Mutations in a minibinder against a ginger leucine-rich repeat protein

Target, a leucine-rich repeat-containing N-terminal plant-type domain-containing protein from Zingiber officinale (possibly one domain of it): MHHAITTDPKNITGDWSDPLVCNYTGVYCTTTLANPSQITVTGIDLNHGVLQGSLPVELSLLSDLTLLHLNSNAFRGTLPGSLKNLRLLYELDVSNNQLGGGFPSVILELPSLRFLDIRFNRLCGDVPSCLFDLPLDALFLNDNHFTFSI

Starting binder, 84 residues: GEDDEIQPWPAIYKDPEDPDKTHVFVVDSKSKKDIKAFLELVRSSKKYKDAKARKIDKDMSVDEIFEFGKEHPDESDEEYLKEQ

Structure prediction before any mutation:
Amino acid sequence: MHHAITTDPKNITGDWSDPLVCNYTGVYCTTTLANPSQITVTGIDLNHGVLQGSLPVELSLLSDLTLLHLNSNAFRGTLPGSLKNLRLLYELDVSNNQLGGGFPSVILELPSLRFLDIRFNRLCGDVPSCLFDLPLDALFLNDNHFTFSI
Amino acid sequence: GEDDEIQPWPAIYKDPEDPDKTHVFVVDSKSKKDIKAFLELVRSSKKYKDAKARKIDKDMSVDEIFEFGKEHPDESDEEYLKEQ
Repeated sequence: MHHAITTDPKNITGDWSDPLVCNYTGVYCTTTLANPSQITVTGIDLNHGVLQGSLPVELSLLSDLTLLHLNSNAFRGTLPGSLKNLRLLYELDVSNNQLGGGFPSVILELPSLRFLDIRFNRLCGDVPSCLFDLPLDALFLNDNHFTFSI
Repeated sequence: GEDDEIQPWPAIYKDPEDPDKTHVFVVDSKSKKDIKAFLELVRSSKKYKDAKARKIDKDMSVDEIFEFGKEHPDESDEEYLKEQ
């Protein structure tokens, strides 16, 4: 992950209470209502980069994350199962990468997800019917190798 | 090479439980059989039992797809999927 990244996700995950992380390009923060002096990361938008490697499991430690846009990079592998910890994740865009394997089952465990874009990857296998039990407003599956069966 | 020219992007626009809300589900395939299978998969959910299939242009942006669905919420392009 870190070898081609212009922003160090390990620094983001390793020092999440540090206001300096909120100065990183593509990192979005807000103050909490309960403690206005407390800052938390709510969004990551690192699209159209040269990021390579796999999605770091440390992203799951950003428990207030609502938006994760990593589209148009060169990420490989799968979505880490630890992403299920992102209970507030509203938008997930990992389109236009090199993700492989079957449908990322962790998506089914994201209760707040409304926008899912995984198009233009190397994903395969059956799309699970329970995907359509999620409260999705938008779903983009095109330009992969998915199959559909009941 | 092989003429797989049809790259329809079917979208399912109508929320069966909220008539003012539109949902966009986009898939592509080289075969109408696969698109039909996708529609059956979507409709296996009680939430989307009556969802409508829409053919969209491959060049439409996300915003254009949503506006397309709002303009014609009750229309279906499933006749395109029938074969002789």

The site lies toward the target's C-terminus. Strand 2 of the binder pairs with the target backbone at D137, L139 and L141. Binder helix 1 faces target F132 and F148, while helix 2 meets A138 and F140. All residues named below with numbers above 100 are the target's, and the rest are the binder's.

The structures and the changes in binding described here are predictions, not measurements. Each variant is compared with the parent, the best design up to that point.

1. How does D28E/L41V, in the loop after strand 2 and in helix 1, compare with the starting binder?

Result: It is far inferior by the score. E28 keeps its hydrogen bond to the backbone of target D143 but still places one negative charge near another. The shorter V41 touches S129 and F132 but no longer reaches V127. Lost hydrophobic packing may contribute, though neither mutation is tested alone.

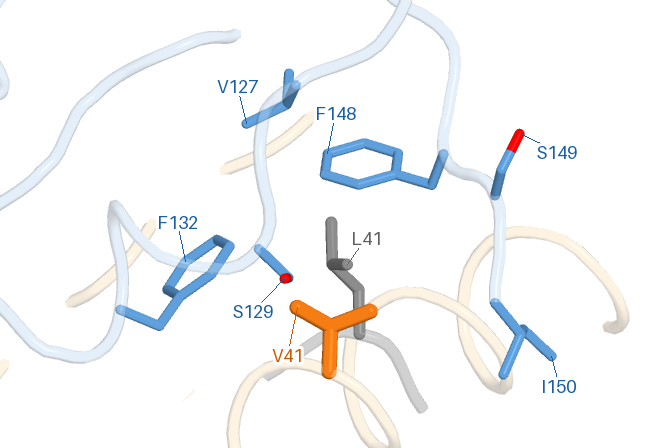
L41V near target V127, S129 and F132, with the old side chain gray, the new one orange and target residues blue. In every panel, a dashed line is a polar contact in that particular model; the text follows the consensus of the predictions, so the two can differ.

2. What does F25M do in strand 2?

Result: By the score, this variant is inferior. Methionine meets target F132 and L139 just as phenylalanine does, although binder F66 loses A138. A flat, rigid ring probably fills this hydrophobic space better than a flexible chain.

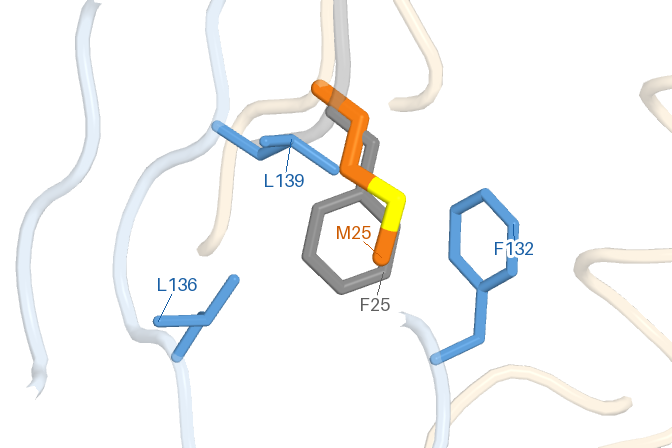
F25M with target F132, L136 and L139.

3. What follows from I65D in helix 2?

Result: The variant is far inferior by the score. I65 only grazes target F140, and D65 has no lasting contact. The binder shifts, gaining contacts elsewhere but losing those of V62 with F140 and F66 with A138. Isoleucine may hold helix 2 in place through nonpolar packing that a charged residue cannot supply.

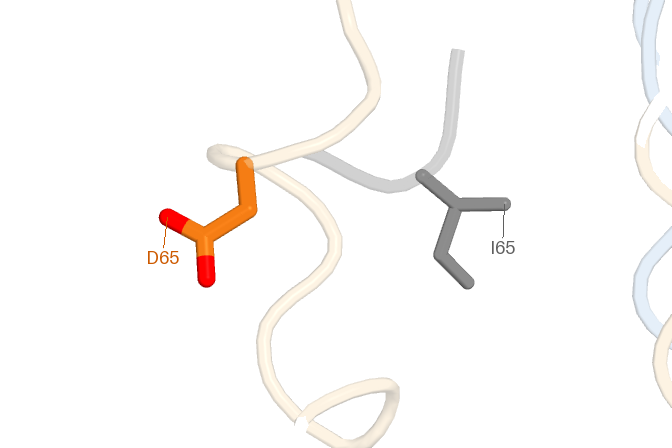
I65D, with the old binder laid onto the new pose and no target residue near enough to draw.

4. How does F38W in helix 1 fare?

Result: The score places it far below the parent. Tryptophan keeps target F132 and F148 and also reaches V127, so lost contacts do not explain the outcome. The larger ring may fit less comfortably between the two phenylalanines.

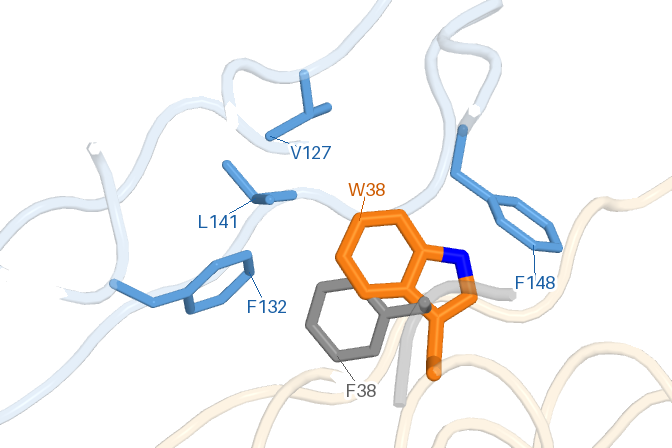
F38W with target V127, F132, L141 and F148.

5. What is the effect of L41Y, also in helix 1?

Result: It is far inferior to the parent by the score. Tyrosine trades packing against target V127 for hydrogen bonds to the backbone of V127 and S129. Despite some new contacts elsewhere, binder A37 loses F148 and E40 loses I150, suggesting that the bulky ring keeps the helix from settling against the target's tail.

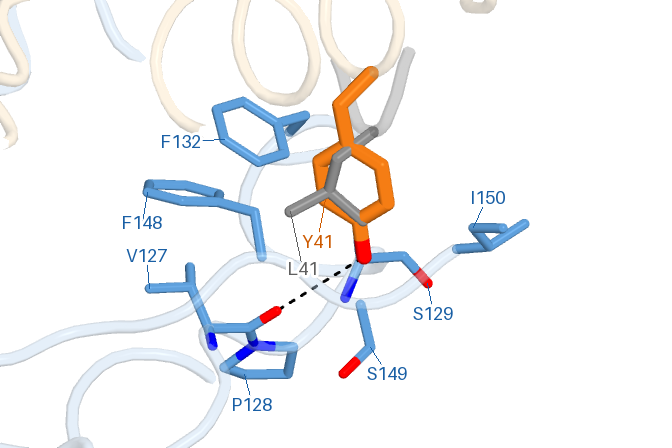
L41Y with target V127, S129, F132, F148 and I150.

6. Where does F38I rank?

Result: By the score it is far inferior. Isoleucine retains target F148 but loses F132, and the binder moves. Binder Q7 and W9 find new contacts, while V24 loses its backbone pairing with D137 and L139, and H23 its bond to L136. A residue spanning both phenylalanines may help keep the strand aligned.

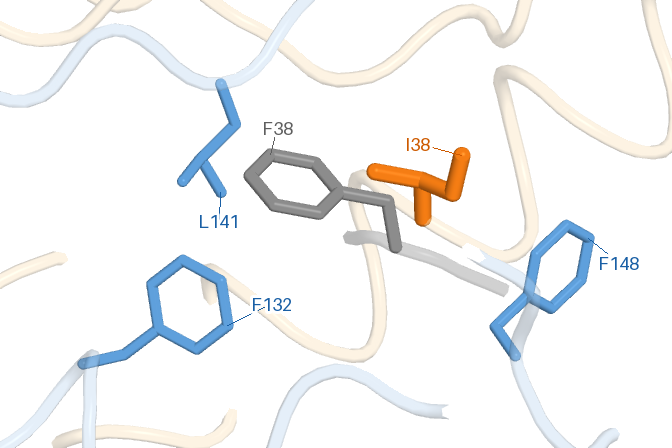
F38I with target F132, L141 and F148.

7. What does D34N do in helix 1?

Result: This variant is inferior by the score. The neutral asparagine rests against target F148, which aspartate only brushes. Binder V26 also gains N142, and L41 gains F148. These added contacts leave the decline unexplained.

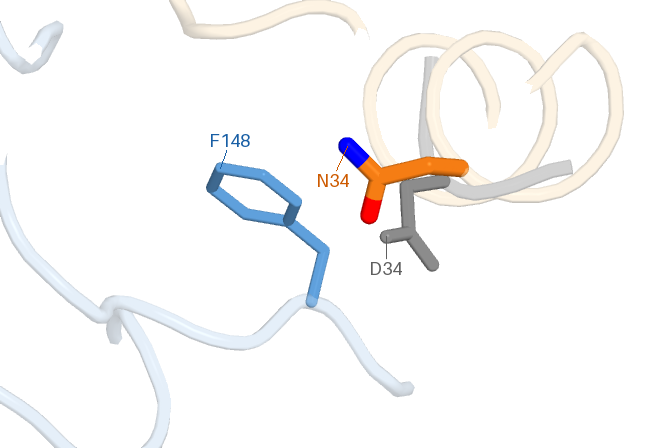
D34N beside target F148.

8. How does D28A/L41M compare with the parent?

Result: The pair is inferior by the score. Alanine removes the negative charge near target D143, but also gives up the hydrogen bond to its backbone. Methionine keeps all of leucine's partners and adds F148. The lost bond or methionine's flexibility could be responsible, and the two cannot be separated here.

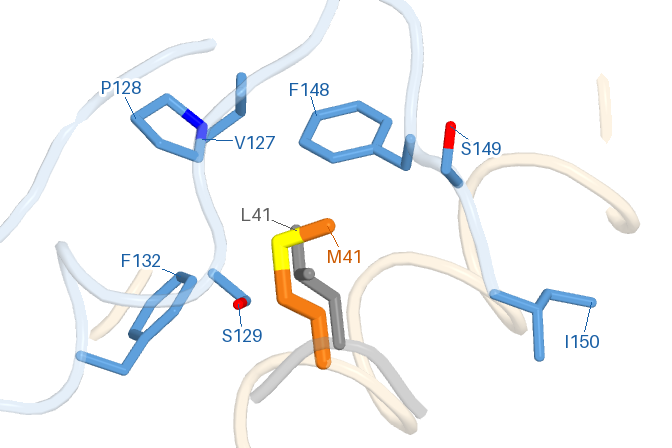
L41M with target V127, S129, F132 and F148.

9. What happens with D28N in the loop after strand 2?

Result: It is superior by the score and becomes the parent. Asparagine preserves the contact with target N142 and the hydrogen bond to the D143 backbone, and adds a bond to the D143 side chain. An amide of nearly the same shape as aspartate probably suits this spot because it replaces charge repulsion with a hydrogen bond donor.

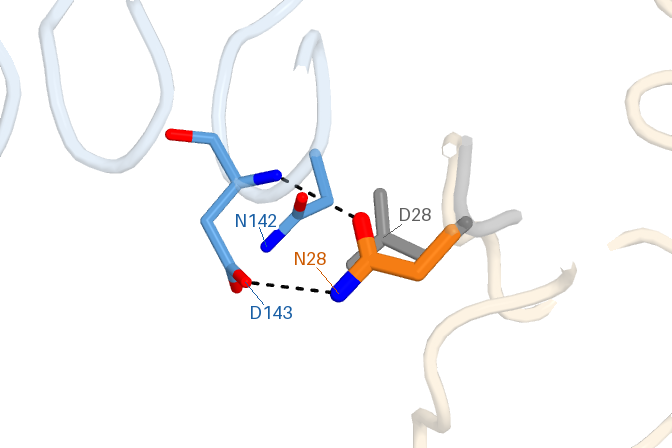
D28N with target N142 and D143.

10. How does V42H/Y48A, in helix 1 and the following loop, fare?

Result: The score ranks it far inferior to the D28N parent. Both original residues lie against target F132, and the variant has no reliably predicted binding position. Adding a polar ring while removing an aromatic one may spoil the cover over F132, but neither mutation can be singled out.

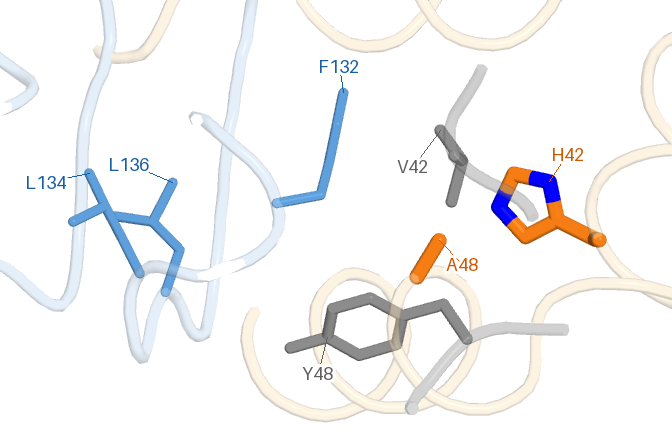
V42H/Y48A laid onto the parent's pose, with target F132, L134 and L136.

11. What does V42L do?

Result: It is far inferior by the score. Leucine still touches target F132, but binder S45 loses both its packing and its backbone hydrogen bond with that residue. One extra carbon may be enough to push the neighboring loop away.

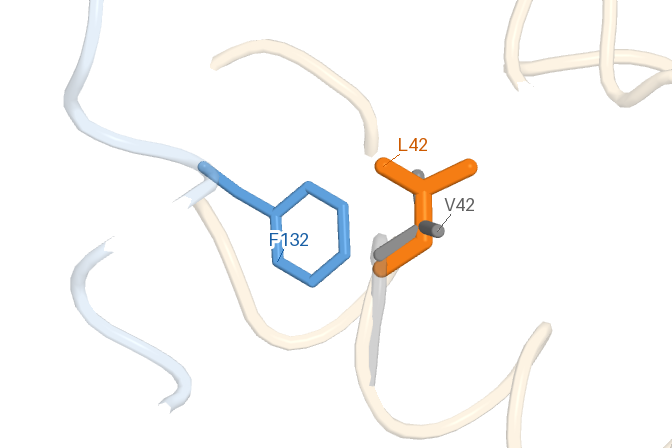
V42L beside target F132.

12. What comes of T22V/D34Q, in strand 2 and helix 1?

Result: By the score the pair is superior, and it joins D28N in the new parent. Q34 forms a hydrogen bond to the backbone of target F148, plausibly through a reach that aspartate and asparagine lack. V22, like threonine, hardly meets D137, but neighboring H23 now packs against D137 and hydrogen-bonds to it. Valine may steady the strand, though neither mutation can take sole credit.

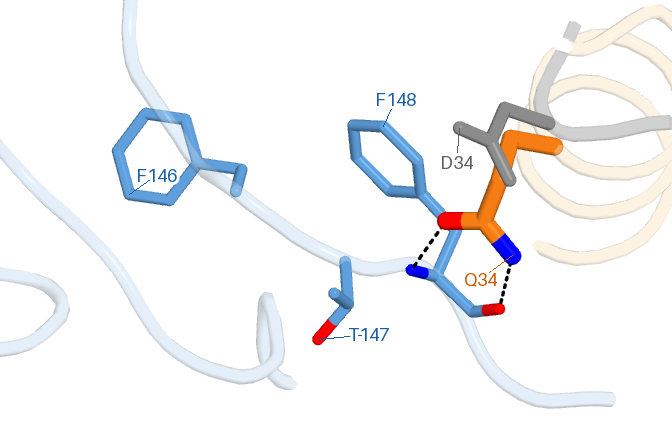
D34Q with target F146, T147 and F148.

13. How does H23K in strand 2 compare with this parent?

Result: It is inferior by the score. Lysine keeps the bond to the backbone of target L136 and replaces histidine's packing and hydrogen bond at D137 with a salt bridge. Binder Y48 loses a bond to the L136 backbone. Since binder K21 already pairs with D137, a second positive charge may offer less than the ring's fit.

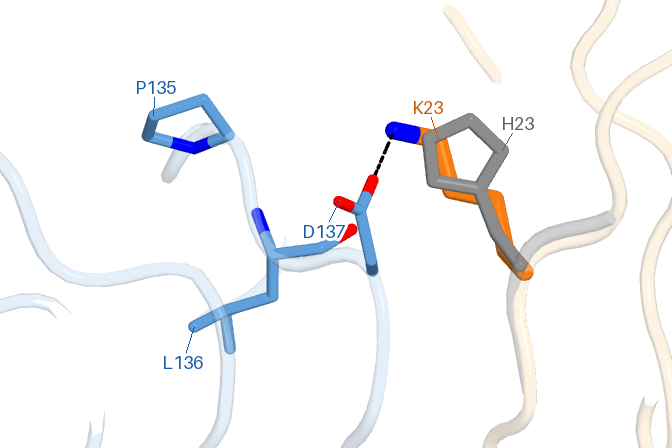
H23K with target P135, L136 and D137.

14. What is the outcome of H23K/K47R, in strand 2 and the loop after helix 1?

Result: This pair also ranks as inferior by the score. R47 touches target P135, whereas K47 has no consistent partner. K23 packs against D137 and forms a salt bridge with it, but lacks the bond to the L136 backbone. The arginine contact does not appear to make up for losing histidine.

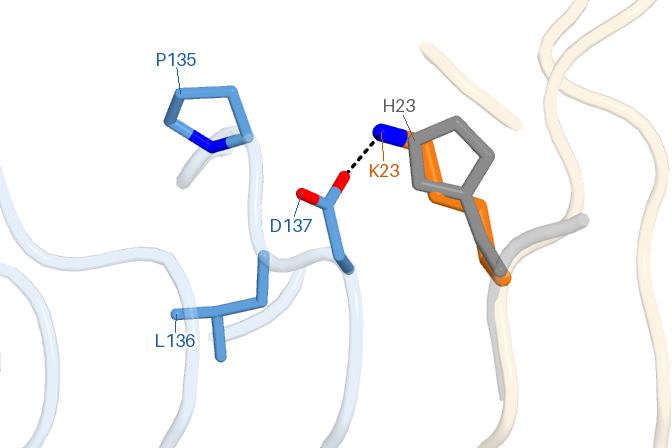
H23K in the H23K/K47R variant, with target P135, L136 and D137.

15. What does N28D do in the current parent?

Result: The reversion is far inferior by the score. Position 28 loses its hold on target N142 and D143, consistent with renewed repulsion between aspartates. Farther off, binder H23 loses D137 and Y48 loses L136, although S45 gains a bond to D133. Together with variant 9, this supports the amide over the acid.

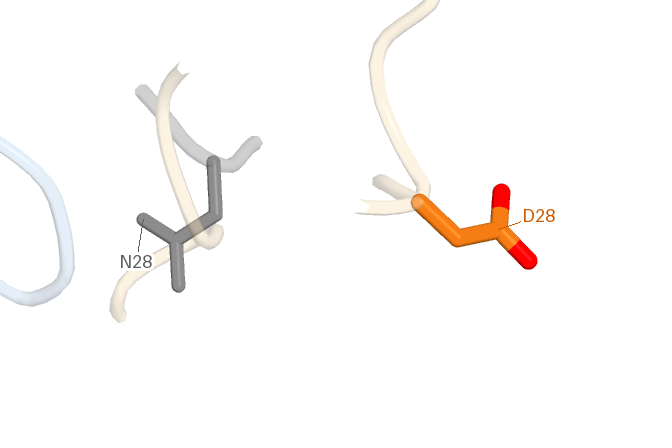
N28D, with the old binder laid onto the new pose and no target residue near enough to draw.

16. How does H23K/F25V in strand 2 fare?

Result: By the score, it is far inferior. K23 makes the same contacts as in variant 13, while V25 keeps target L139 but falls short of F132. Binder K21 also loses its salt bridge to D137, and L41 loses V127. The drop exceeds that of H23K alone, suggesting an added cost from removing the ring at position 25.

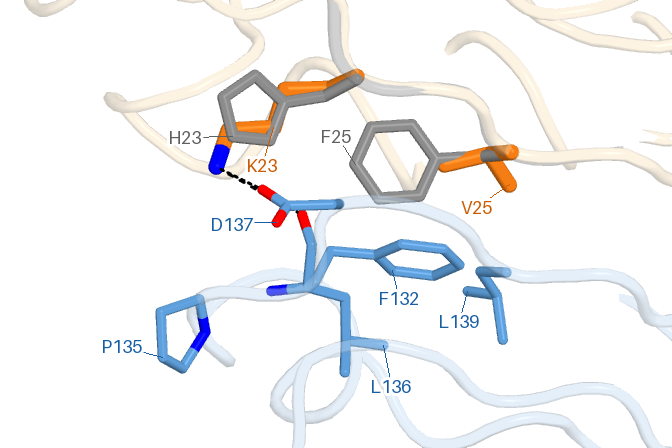
H23K/F25V with target F132, L136, D137 and L139.

17. What is the effect of F38L in helix 1?

Result: The variant is far inferior by the score. F38 spans target F132 and F148, but with leucine the prediction cannot place the binder with confidence. Being hydrophobic does not seem sufficient here.

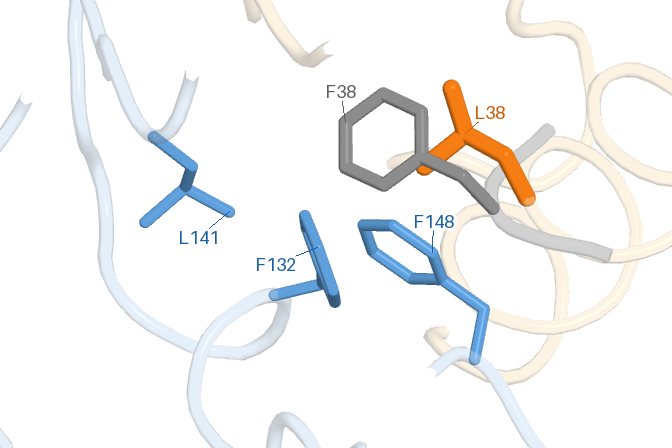
F38L with target F132, L141 and F148.

18. And what of F38M?

Result: It too is far inferior by the score, and its placement is uncertain, so no new contacts can be trusted. With tryptophan, isoleucine, leucine and methionine all ranking far lower, the space between target F132 and F148 appears to favor phenylalanine's particular size and shape.

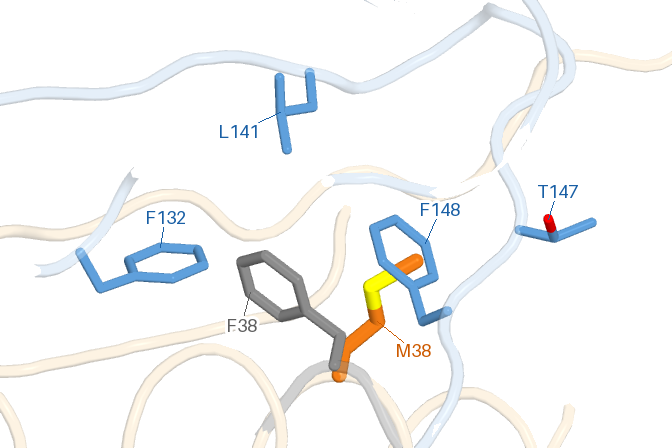
F38M laid onto the parent's pose, with target F132, L141 and F148.

19. What does V22H do in strand 2?

Result: The score puts it far below the parent. Position 22 remains at the margin of target D137, yet binder H23 loses its packing and hydrogen bond there, and S45 loses its bond to the F132 backbone. The effect is probably indirect, with valine better at holding the strand in shape.

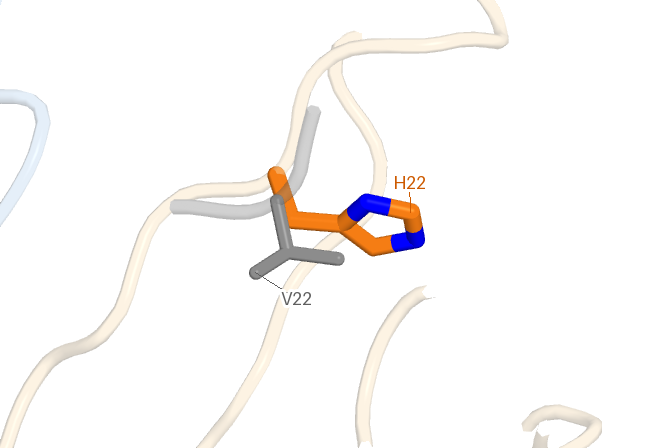
V22H, with no target residue near enough to draw.

The best design is variant 12, carrying T22V/D28N/D34Q. It is far superior to the starting binder by the score, and its interface is predicted with confidence.

Final binder: GEDDEIQPWPAIYKDPEDPDKVHVFVVNSKSKKQIKAFLELVRSSKKYKDAKARKIDKDMSVDEIFEFGKEHPDESDEEYLKEQ

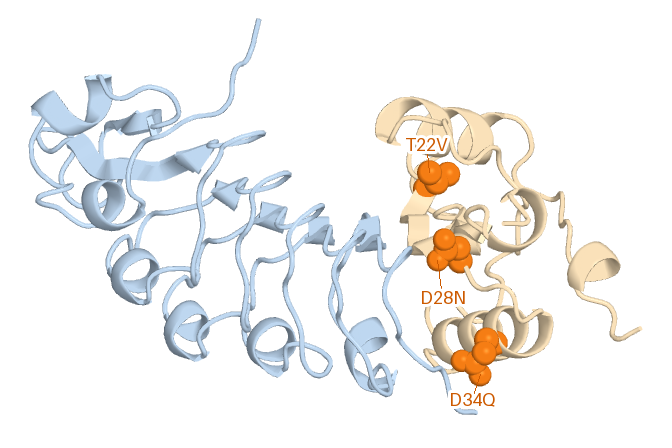
The final complex, with the target pale blue, the binder pale orange and the side chains that differ from the start as orange spheres.

For this target, the predictions favor a paired strand backed by closely fitted hydrophobic side chains. Binder V24 and V26 pair with the target backbone at D137, L139 and L141. Phenylalanine is favored at position 25, against F132 and L139, and at 38, between F132 and F148. Leucine at 41 and the compact valine at 42 complete the packing around F132. In helix 2, V62 and F66 cover F140 and A138, apparently supported by the nonpolar I65.

Around that core, the predictions favor K21 and H23 at target D137, with valine beside them at 22. They also favor neutral amides: asparagine at 28 for D143, and glutamine at 34 for the F148 backbone, the latter tested only alongside T22V. S45 and Y48 add hydrogen bonds to the backbone of F132 and L136.

The changes to avoid, by these predictions, are an acid facing D143 or at position 65, replacement of either central phenylalanine, extra bulk at 22, 41 or 42, and lysine in place of H23. Added contacts alone are a poor guide, since several variants gain them and still rank lower.